# A nanobody against a PepSY domain-containing protein

Target, a PepSY domain-containing protein from Rhodospirillales: MHRRLLLAGLMLALPARAQPLLPLPEAVRRVEARYLGRMIEAEVVPGRYHEMTPVVYELRWLTPRGDVLRIRVSAVDGALLDVNGQGMLEARRP

Starting nanobody: QVQLVESGGGLVQAGGSLRLSCAASGYTSSISVMGWYRQAPGKERELVAGIVISSGTTYYADSVKGRFTISRDNAKNTVYLQMNSLKPEDTAVYYCAARVRLEISKVYWGQGTQVTVSS

Co-folded model of the target and the binder:
């Protein structure tokens, strides 16, 4: 089941699930440590077979050049799982 | 770079228990997650359980929650899967897996160990 996170600031506690997920802001800081730009969208999705995580933040990442990358971060441990898109090499921090 | 060796599989009757072990060797300092997958005949390999090395956070497939427990020996780069209340549908090859911290994470696999649960 795919869910999009809306970063509207309203707390939606509507399933009170005891899932110990890494907070989205911390996942974003992990990406910022590696890539220039900013998050413009996030979605909570199931992990792929080979990712070794049940839950992933799938991010759309706007680079300084105006490219949009798709970045996958494990919501359990913050690992950078995949970075894809035009301009990804130019957006990488040295 | 990372090698994983499983042990503890075998034949057990329904309702019984088994404990699987997985020892990691090689560049083990970069392992971030260890865990277990399983593959039943004719099915895709599925995640069963995982443990985050730095935090100890565990996670489980819904089908095994409450019956299986993953644990880790911090001193030995070894993880265990305690499997209780085994059912015939738990019959599968069980694979140890480790995710390694790289710029983009990579997963290493063990050879697999057979678990057969008879009714």
């Amino acid at each position: 089941m795919h869910r999009r996170l809306l970063l509207a600031g309203l707390m939606l506690a509507l399933p009170a699930r005891a899932q110990p997920l890494l907070p989205l802001p911390e996942a974003v800081r992990r990406v910022e440590a590696r890539y220039l730009g900013r998050m413009i969208e996030a979605e909570v999705v199931p992990g792929r077979y080979h990712e070794m995580t049940p839950v992933v933040y799938e991010l759309r990442w706007l680079t300084p050049r105006g490219d949009v990358l798709r970045i996958r971060v494990s919501a359990v441990d913050g690992a950078l799982l995949d970075v894809n898109g035009q301009g990804m090499l130019e957006a990488r921090r040295p | 770079q990372v090698q994983l060796v499983e042990s503890g599989g075998g034949l057990v009757q329904a309702g019984g228990s088994l404990r699987l072990s997985c020892a990691a060797s090689g560049y083990t300092s970069s392992i971030s997650v260890m865990g277990w997958y399983r593959q039943a005949p004719g099915k895709e390999r599925e995640l069963v359980a995982g443990i985050v090395i730095s935090s100890g956070t565990t996670y489980y497939a819904d089908s095994v929650k409450g019956r299986f427990t993953i644990s880790r020996d911090n001193a030995k780069n070894t993880v265990y899967l305690q499997m209780n209340s085994l059912k015939p549908e738990d019959t599968a090859v069980y694979y140890c897996a480790a995710r390694v911290r790289l710029e983009i994470s990579k997963v290493y696999w063990g050879q697999g160990t057979q678990v057969t649960v008879s009714s």

Both chains are numbered sequentially, without an antibody numbering scheme. All structures and outcomes here are computed, and none is confirmed by experiment.

At the start, nanobody Val33, Tyr37, Tyr59, Ala97, Arg99 and Val107 surround Met52, in a target loop. Arg99 also forms a salt bridge with target Asp77, while the framework covers target Tyr49. Further along CDR3, the nanobody meets target Leu80, Asp82, Val83 and Arg92. Each variant adds mutations to the running best, initially this design.

## CDR2 and the CDR3 tip

Variant 1 combines T57I, T58P and E103W. Thr57 grazes target Val76, Thr58 has no steady partner, and Glu103 forms a salt bridge with target Arg92. Owing to these mutations, the complex is predicted to strengthen, and all three carry forward. Ile57 packs on target Gln19 and Pro20, with a backbone hydrogen bond to Gln19, which Pro58 only brushes. Trp103 lies against target Arg34 and Arg92 and hydrogen-bonds to Arg34 and Tyr35. Aromatic rings suit arginine side chains, so this packing may outweigh the lost salt bridge, though no mutation is tested alone.

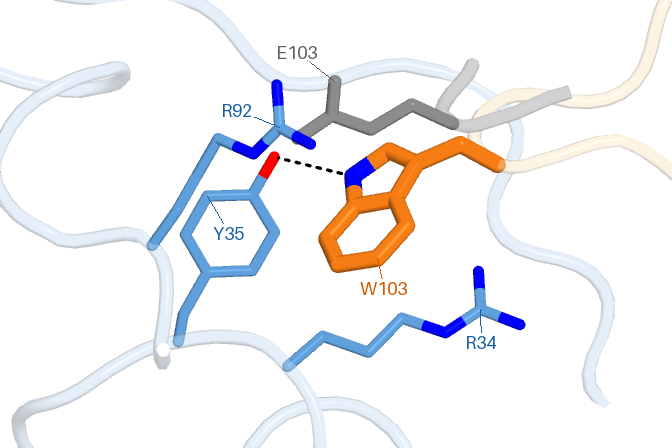
E103W beside target Arg34, Tyr35 and Arg92, with the old side chain gray, the new one orange and the target blue. Throughout, dashed lines are the polar contacts of just the one model drawn; the text goes by what most predictions agree on, which may be fewer bonds.

Variant 2 makes S32Y, I57H and A97F. Ser32 barely reaches target Asp77, Ile57 holds target Gln19 and Pro20, and Ala97 sits against target Met52. The set is likely a major setback. No reliable binding pose emerges, so crowding by the three rings is only a guess.

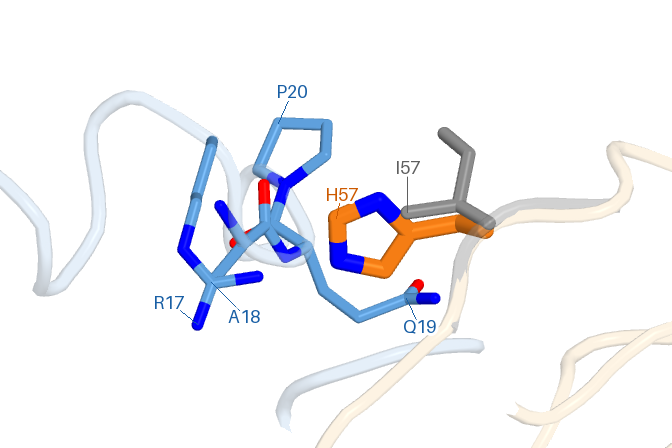
I57H, overlaid on the earlier pose, near target Arg17, Ala18, Gln19 and Pro20.

Variant 3 pairs V52I with the reversion W103E. Val52 skims target Gln19 and Val76, while Trp103 engages target Arg34, Tyr35 and Arg92. In predicted binding, the advantage goes to the running best. Ile52 packs on Val76, but Glu103 makes only glancing contacts and does not recover its salt bridge. Losing the ring is the likelier cost.

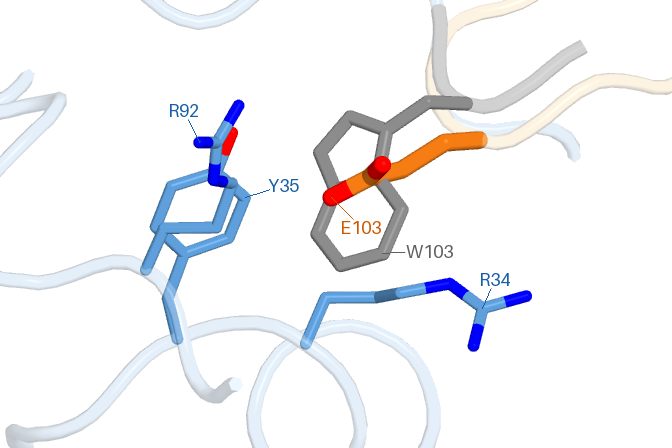
W103E near target Arg34, Tyr35 and Arg92.

## The Met52 loop and its flanks

Variant 4 carries Y59E and A98P. Tyr59 hydrogen-bonds to the backbone of target Met52 and packs on Pro54, while Ala98 hardly touches Met52. With these mutations, the modelled complex weakens sharply. Its pose is too uncertain to read, but proline removes a backbone hydrogen-bond donor and could distort the base of CDR3.

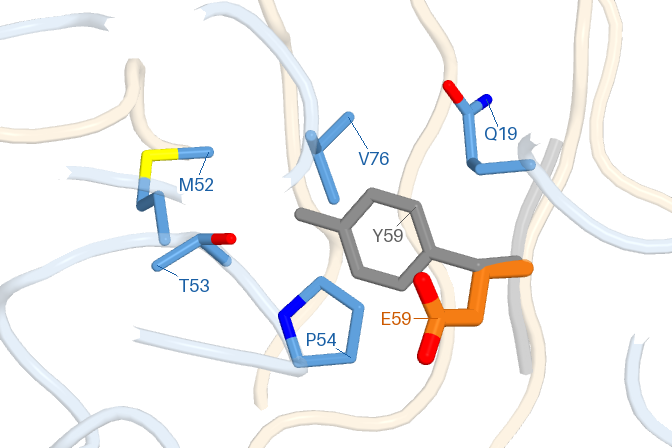
Y59E, overlaid on the earlier pose, near target Gln19, Met52, Thr53, Pro54 and Val76.

Variant 5 introduces V33T and W103D. Val33 packs on target Met52, and Trp103 on target Arg34 and Arg92. This pair is likely a large step back. Thr33 hydrogen-bonds to target Asp77, and Asp103 forms a salt bridge with Arg34. These polar gains apparently cannot replace the packing given up at both positions.

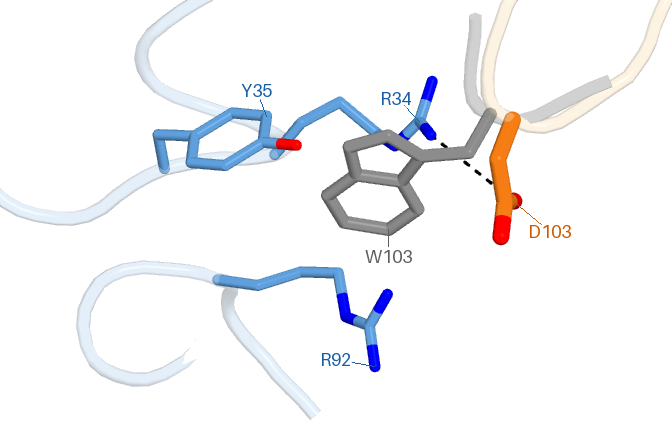
W103D near target Arg34, Tyr35 and Arg92.

Variant 6 makes V33I and I104T. Val33 rests on target Met52, and Ile104 on target Leu80, Leu81 and Val83. Against the running best, this variant is expected to bind less well. Ile33 packs on target Asp77 instead of Met52, and Thr104 barely reaches the leucines. Threonine is probably too small and polar for that hydrophobic patch.

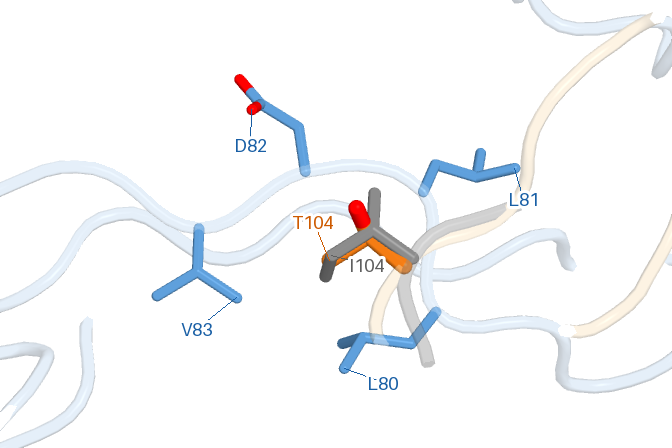
I104T beside target Leu80, Leu81, Asp82 and Val83.

Variant 7 joins I57T with Y59E. Ile57 grips target Gln19 and Pro20, while Tyr59 contacts target Met52 and Pro54. Owing to the pair, the predicted complex weakens. Thr57 still packs on Gln19 and Glu59 on Pro54, but both hydrogen bonds and the Pro20 contact disappear, which may explain the decline. The drop is milder than in variant 4, suggesting that A98P contributes there.

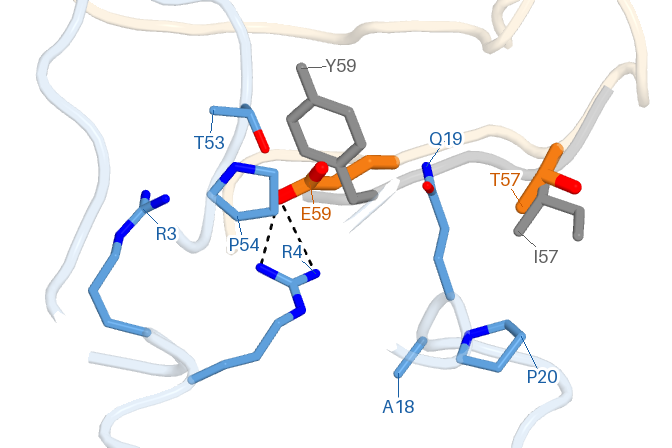
Y59E and I57T with target Arg3, Arg4, Ala18, Gln19, Pro20, Thr53 and Pro54.

Variant 8 combines Y59F, R99Y and L102F. Tyr59 bonds to the target Met52 backbone, and Leu102 grazes target Arg34. Arg99 bonds to the backbone of target Glu51 and Met52, packs on Met52 and Leu81, and pairs with Asp77. The trio is likely a severe setback. No dependable pose results, but Phe59 lacks the hydroxyl and Tyr99 the positive charge, so both plausibly give up polar anchors.

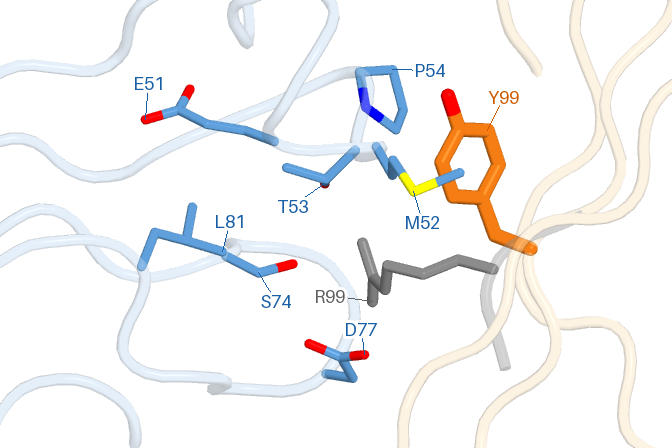
R99Y among target Glu51, Met52, Thr53, Pro54, Ser74, Asp77 and Leu81.

## The Gln19 segment and neighbouring contacts

Variant 9 makes S55N and L102G. Ser55 has no lasting target contact, and Leu102 only brushes target Arg34. In predicted binding, the advantage goes to the variant, which becomes the running best. Asn55 hydrogen-bonds to target Gln19, and the Gly102 backbone to Arg34. The longer amide may supply reach while glycine lets CDR3 settle closer, and either could account for the gain.

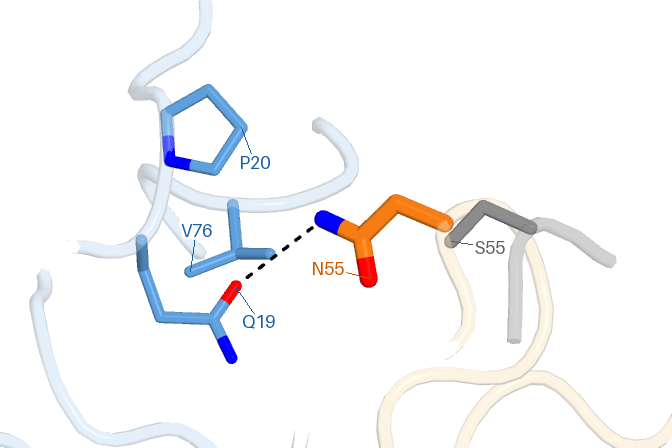
S55N near target Gln19, Pro20 and Val76.

Variant 10 carries Y59R and I104N. Tyr59 lies along target Met52 and Pro54, and Ile104 covers target Leu80, Leu81 and Val83. With these mutations, the computed complex weakens greatly. The model cannot place the nanobody with confidence, perhaps because two packing side chains become strongly polar at once.

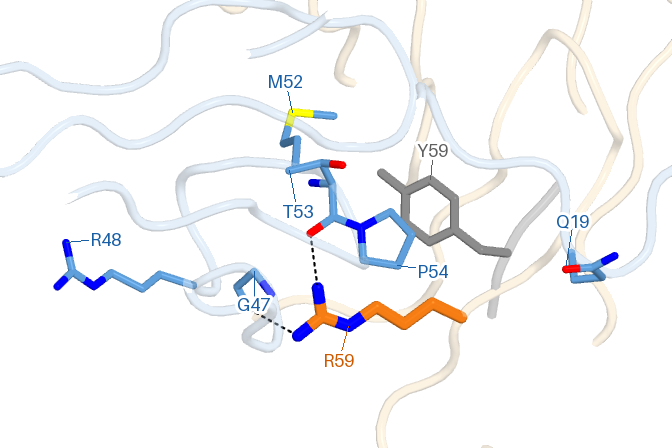
Y59R near target Gln19, Gly47, Arg48, Met52, Thr53 and Pro54.

Variant 11 introduces A97M and S105L. Ala97 touches target Met52, while Ser105 bonds to the target Leu80 backbone through both its own backbone and its hydroxyl. This is likely a substantial setback. There is no trustworthy pose to inspect, although either position may lack room for a longer side chain.

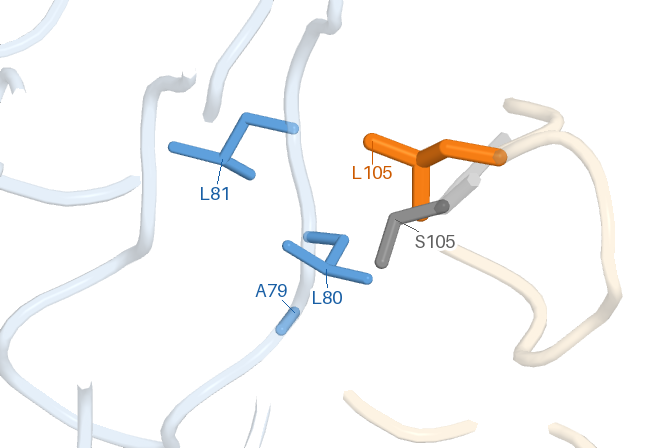
S105L beside target Ala79, Leu80 and Leu81.

Variant 12 pairs I57V with P58F. Ile57 holds target Gln19 and Pro20, and Pro58 skims target Arg17 and Gln19. Set against the variant, the running best keeps the predicted advantage. Val57 still packs on Gln19 but loses the hydrogen bond and Pro20, while Phe58 finds no steady partner. The extra carbon of isoleucine, the rigidity of proline, or both may help seat CDR2.

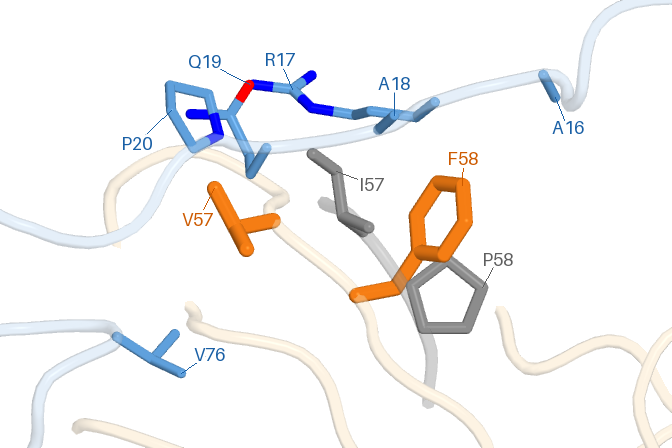
I57V and P58F with target Ala16, Arg17, Ala18, Gln19, Pro20 and Val76.

Variant 13 makes S32F and V33L. Ser32 lightly touches target Asp77, and Val33 packs on target Met52. Owing to the pair, the complex is predicted to weaken markedly. Phe32 packs on target Asp77 and Ala79, and Leu33 keeps Met52, but Gly102 loses its bond to target Arg34. These contacts do not readily explain so large a drop.

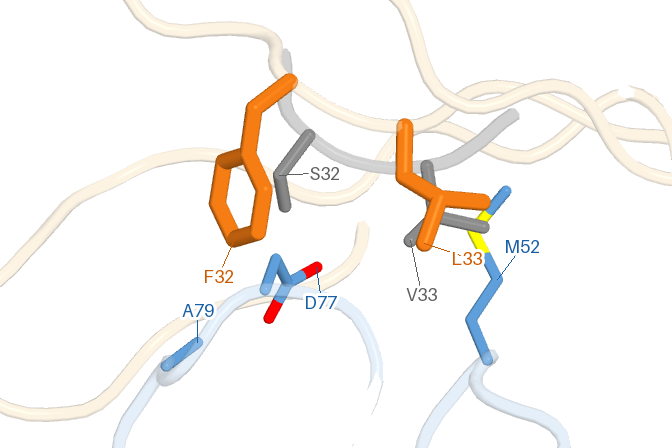
V33L and S32F beside target Met52, Asp77 and Ala79.

Variant 14 combines V33E and I57L. Val33 meets target Met52, and Ile57 meets target Gln19 and Pro20. The combination is likely a major setback. Glu33 still packs on Met52 but brings a negative charge close to target Asp77. Leu57 barely reaches Gln19, and Gly102 again lets go of target Arg34. Charge repulsion and the different branching of leucine may both contribute.

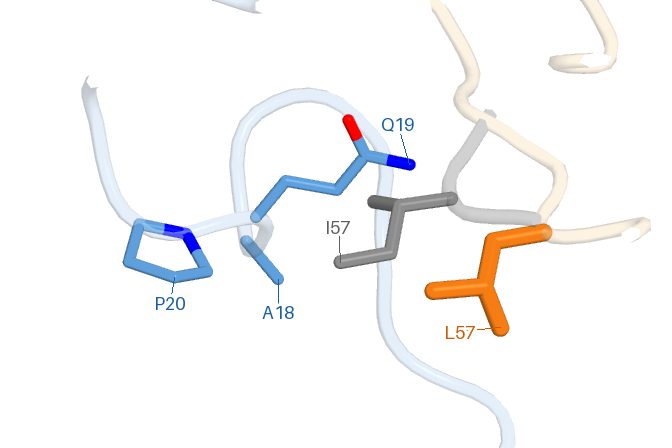
I57L near target Ala18, Gln19 and Pro20.

## CDR3 along the Leu80 to Val83 stretch

Variant 15 carries N55P and S105Y. Asn55 hydrogen-bonds to target Gln19, and Ser105 to the target Leu80 backbone. Predicted binding favors the running best by a wide margin. Pro55 makes no stable contact, and Tyr105 trades the Leu80 bonds for contacts with target His50, Glu51 and Leu81. Ile57 and Trp103 each lose a hydrogen bond too, suggesting that the disturbance spreads along both loops.

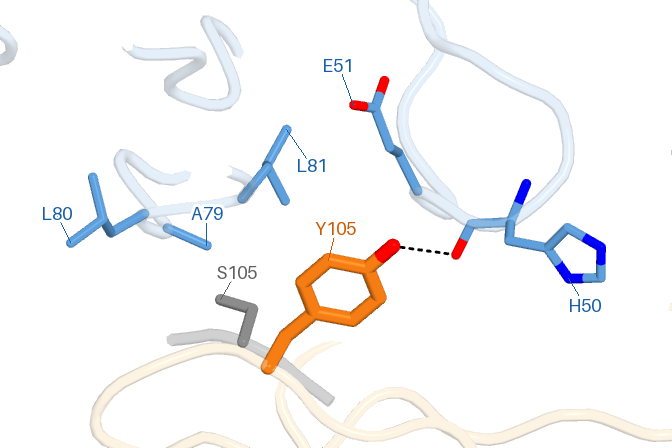
S105Y among target His50, Glu51, Ala79, Leu80 and Leu81.

Variant 16 introduces S105A and V107S. Ser105 bonds twice to target Leu80, and Val107 packs on target Met52. With these mutations, the modelled complex strengthens, and both carry forward. Ala105 keeps the backbone-to-backbone bond with Leu80, so the serine hydroxyl appears dispensable. Ser107 hydrogen-bonds to the target His50 backbone, and framework Trp109 now packs on target Tyr49. Small side chains may let this stretch fit more closely.

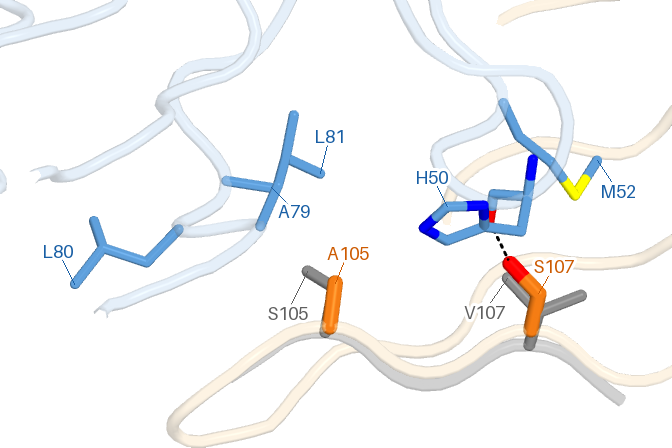
S105A and V107S with target His50, Met52, Ala79, Leu80 and Leu81.

Variant 17 makes V52T, A97L and W103K. Val52 packs on target Val76, Ala97 on target Met52, and Trp103 on target Arg34, Tyr35 and Arg92. The set is likely a large step back. Thr52 leaves Val76, while Leu97 stays on Met52. Lys103 keeps the backbone bond to Arg34 but loses the ring's packing and puts a positive charge near Arg92, a probable source of repulsion.

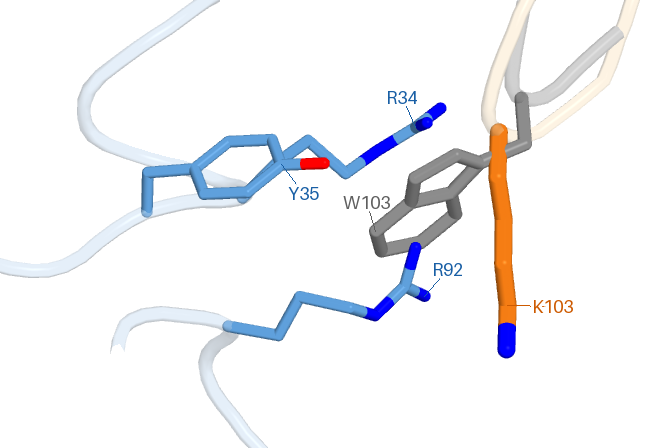
W103K near target Arg34, Tyr35 and Arg92.

Variant 18 pairs G35L with I104F. Gly35 hardly touches target Met52, and Ile104 spans target Leu80 to Val83. The running best has a large predicted advantage over this variant. Leu35 packs on Met52 and Phe104 keeps most of the patch, but the pose shifts, pulling Val33 off Met52 and Ile57 off target Gln19. Added bulk at either position may push the nanobody out of register.

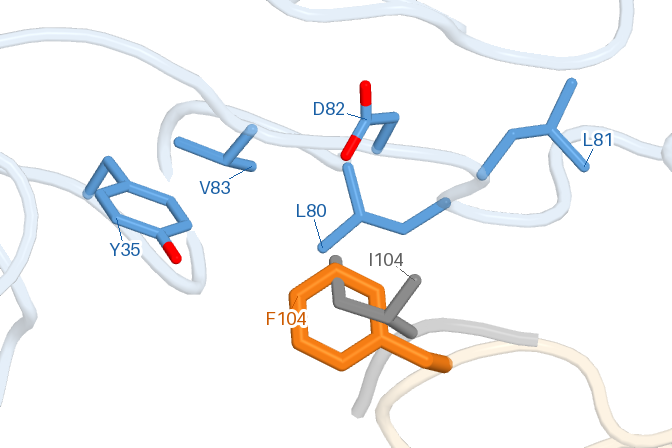
I104F beside target Tyr35, Leu80, Leu81, Asp82 and Val83.

Variant 19 combines I104S and S107T. Ile104 covers target Leu80 to Val83, and Ser107 bonds to the target His50 backbone. Owing to the pair, the predicted complex weakens sharply. Thr107 keeps that bond and adds packing on target Met52, whereas Ser104 has no steady contact, and Ile57 and Trp103 each lose a hydrogen bond. Uncovering the hydrophobic patch is the likelier cause.

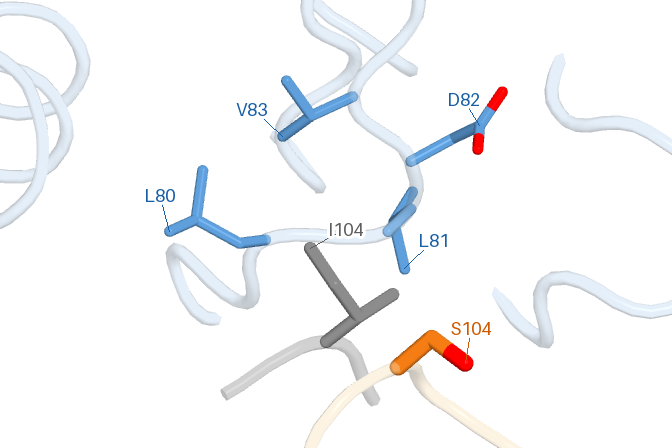
I104S beside target Leu80, Leu81, Asp82 and Val83.

## The whole interface

The best design overall is variant 16, carrying S55N, T57I, T58P, L102G, E103W, S105A and V107S. It has a confidently modelled interface and is predicted to bind far better than the start.

Final nanobody: QVQLVESGGGLVQAGGSLRLSCAASGYTSSISVMGWYRQAPGKERELVAGIVISNGIPYYADSVKGRFTISRDNAKNTVYLQMNSLKPEDTAVYYCAARVRGWIAKSYWGQGTQVTVSS

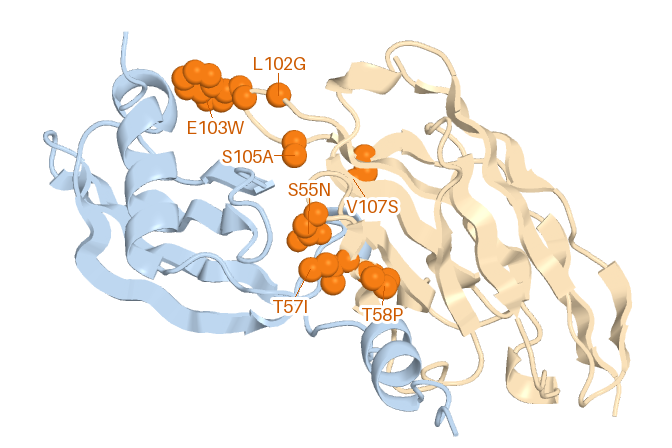
The final complex, with the target pale blue, the nanobody pale orange and side chains that differ from the start as orange spheres.

Because every variant changes several residues, the preferences at single positions remain inferences. Around target Met52, the predictions favor compact Val33, Gly35 and Ala97, together with Tyr37, Tyr59 and Arg99, which hydrogen-bond to the backbone of that loop. Arg99 also supplies the positive charge for target Asp77, and framework Tyr37, Arg45 and Trp109 cover target Tyr49.

On the flanks, they favor isoleucine at 57 for target Ala18 to Pro20, and valine at 52 for target Val76. The target's Arg34, Tyr35 and Arg92 suit tryptophan at 103 with glycine before it. Target Leu80 to Val83 suits isoleucine at 104, followed by a small residue at 105 that keeps the backbone pairing with Leu80. Serine at 107 reaches the target His50 backbone.

The predictions disfavor added bulk at 32, 33, 35, 97 and 105, charged residues at 59 and 103, polar residues at 104, and a negative charge at 33 beside target Asp77. Throughout, they tend to prefer designs that keep the Met52 loop and both flanks engaged together.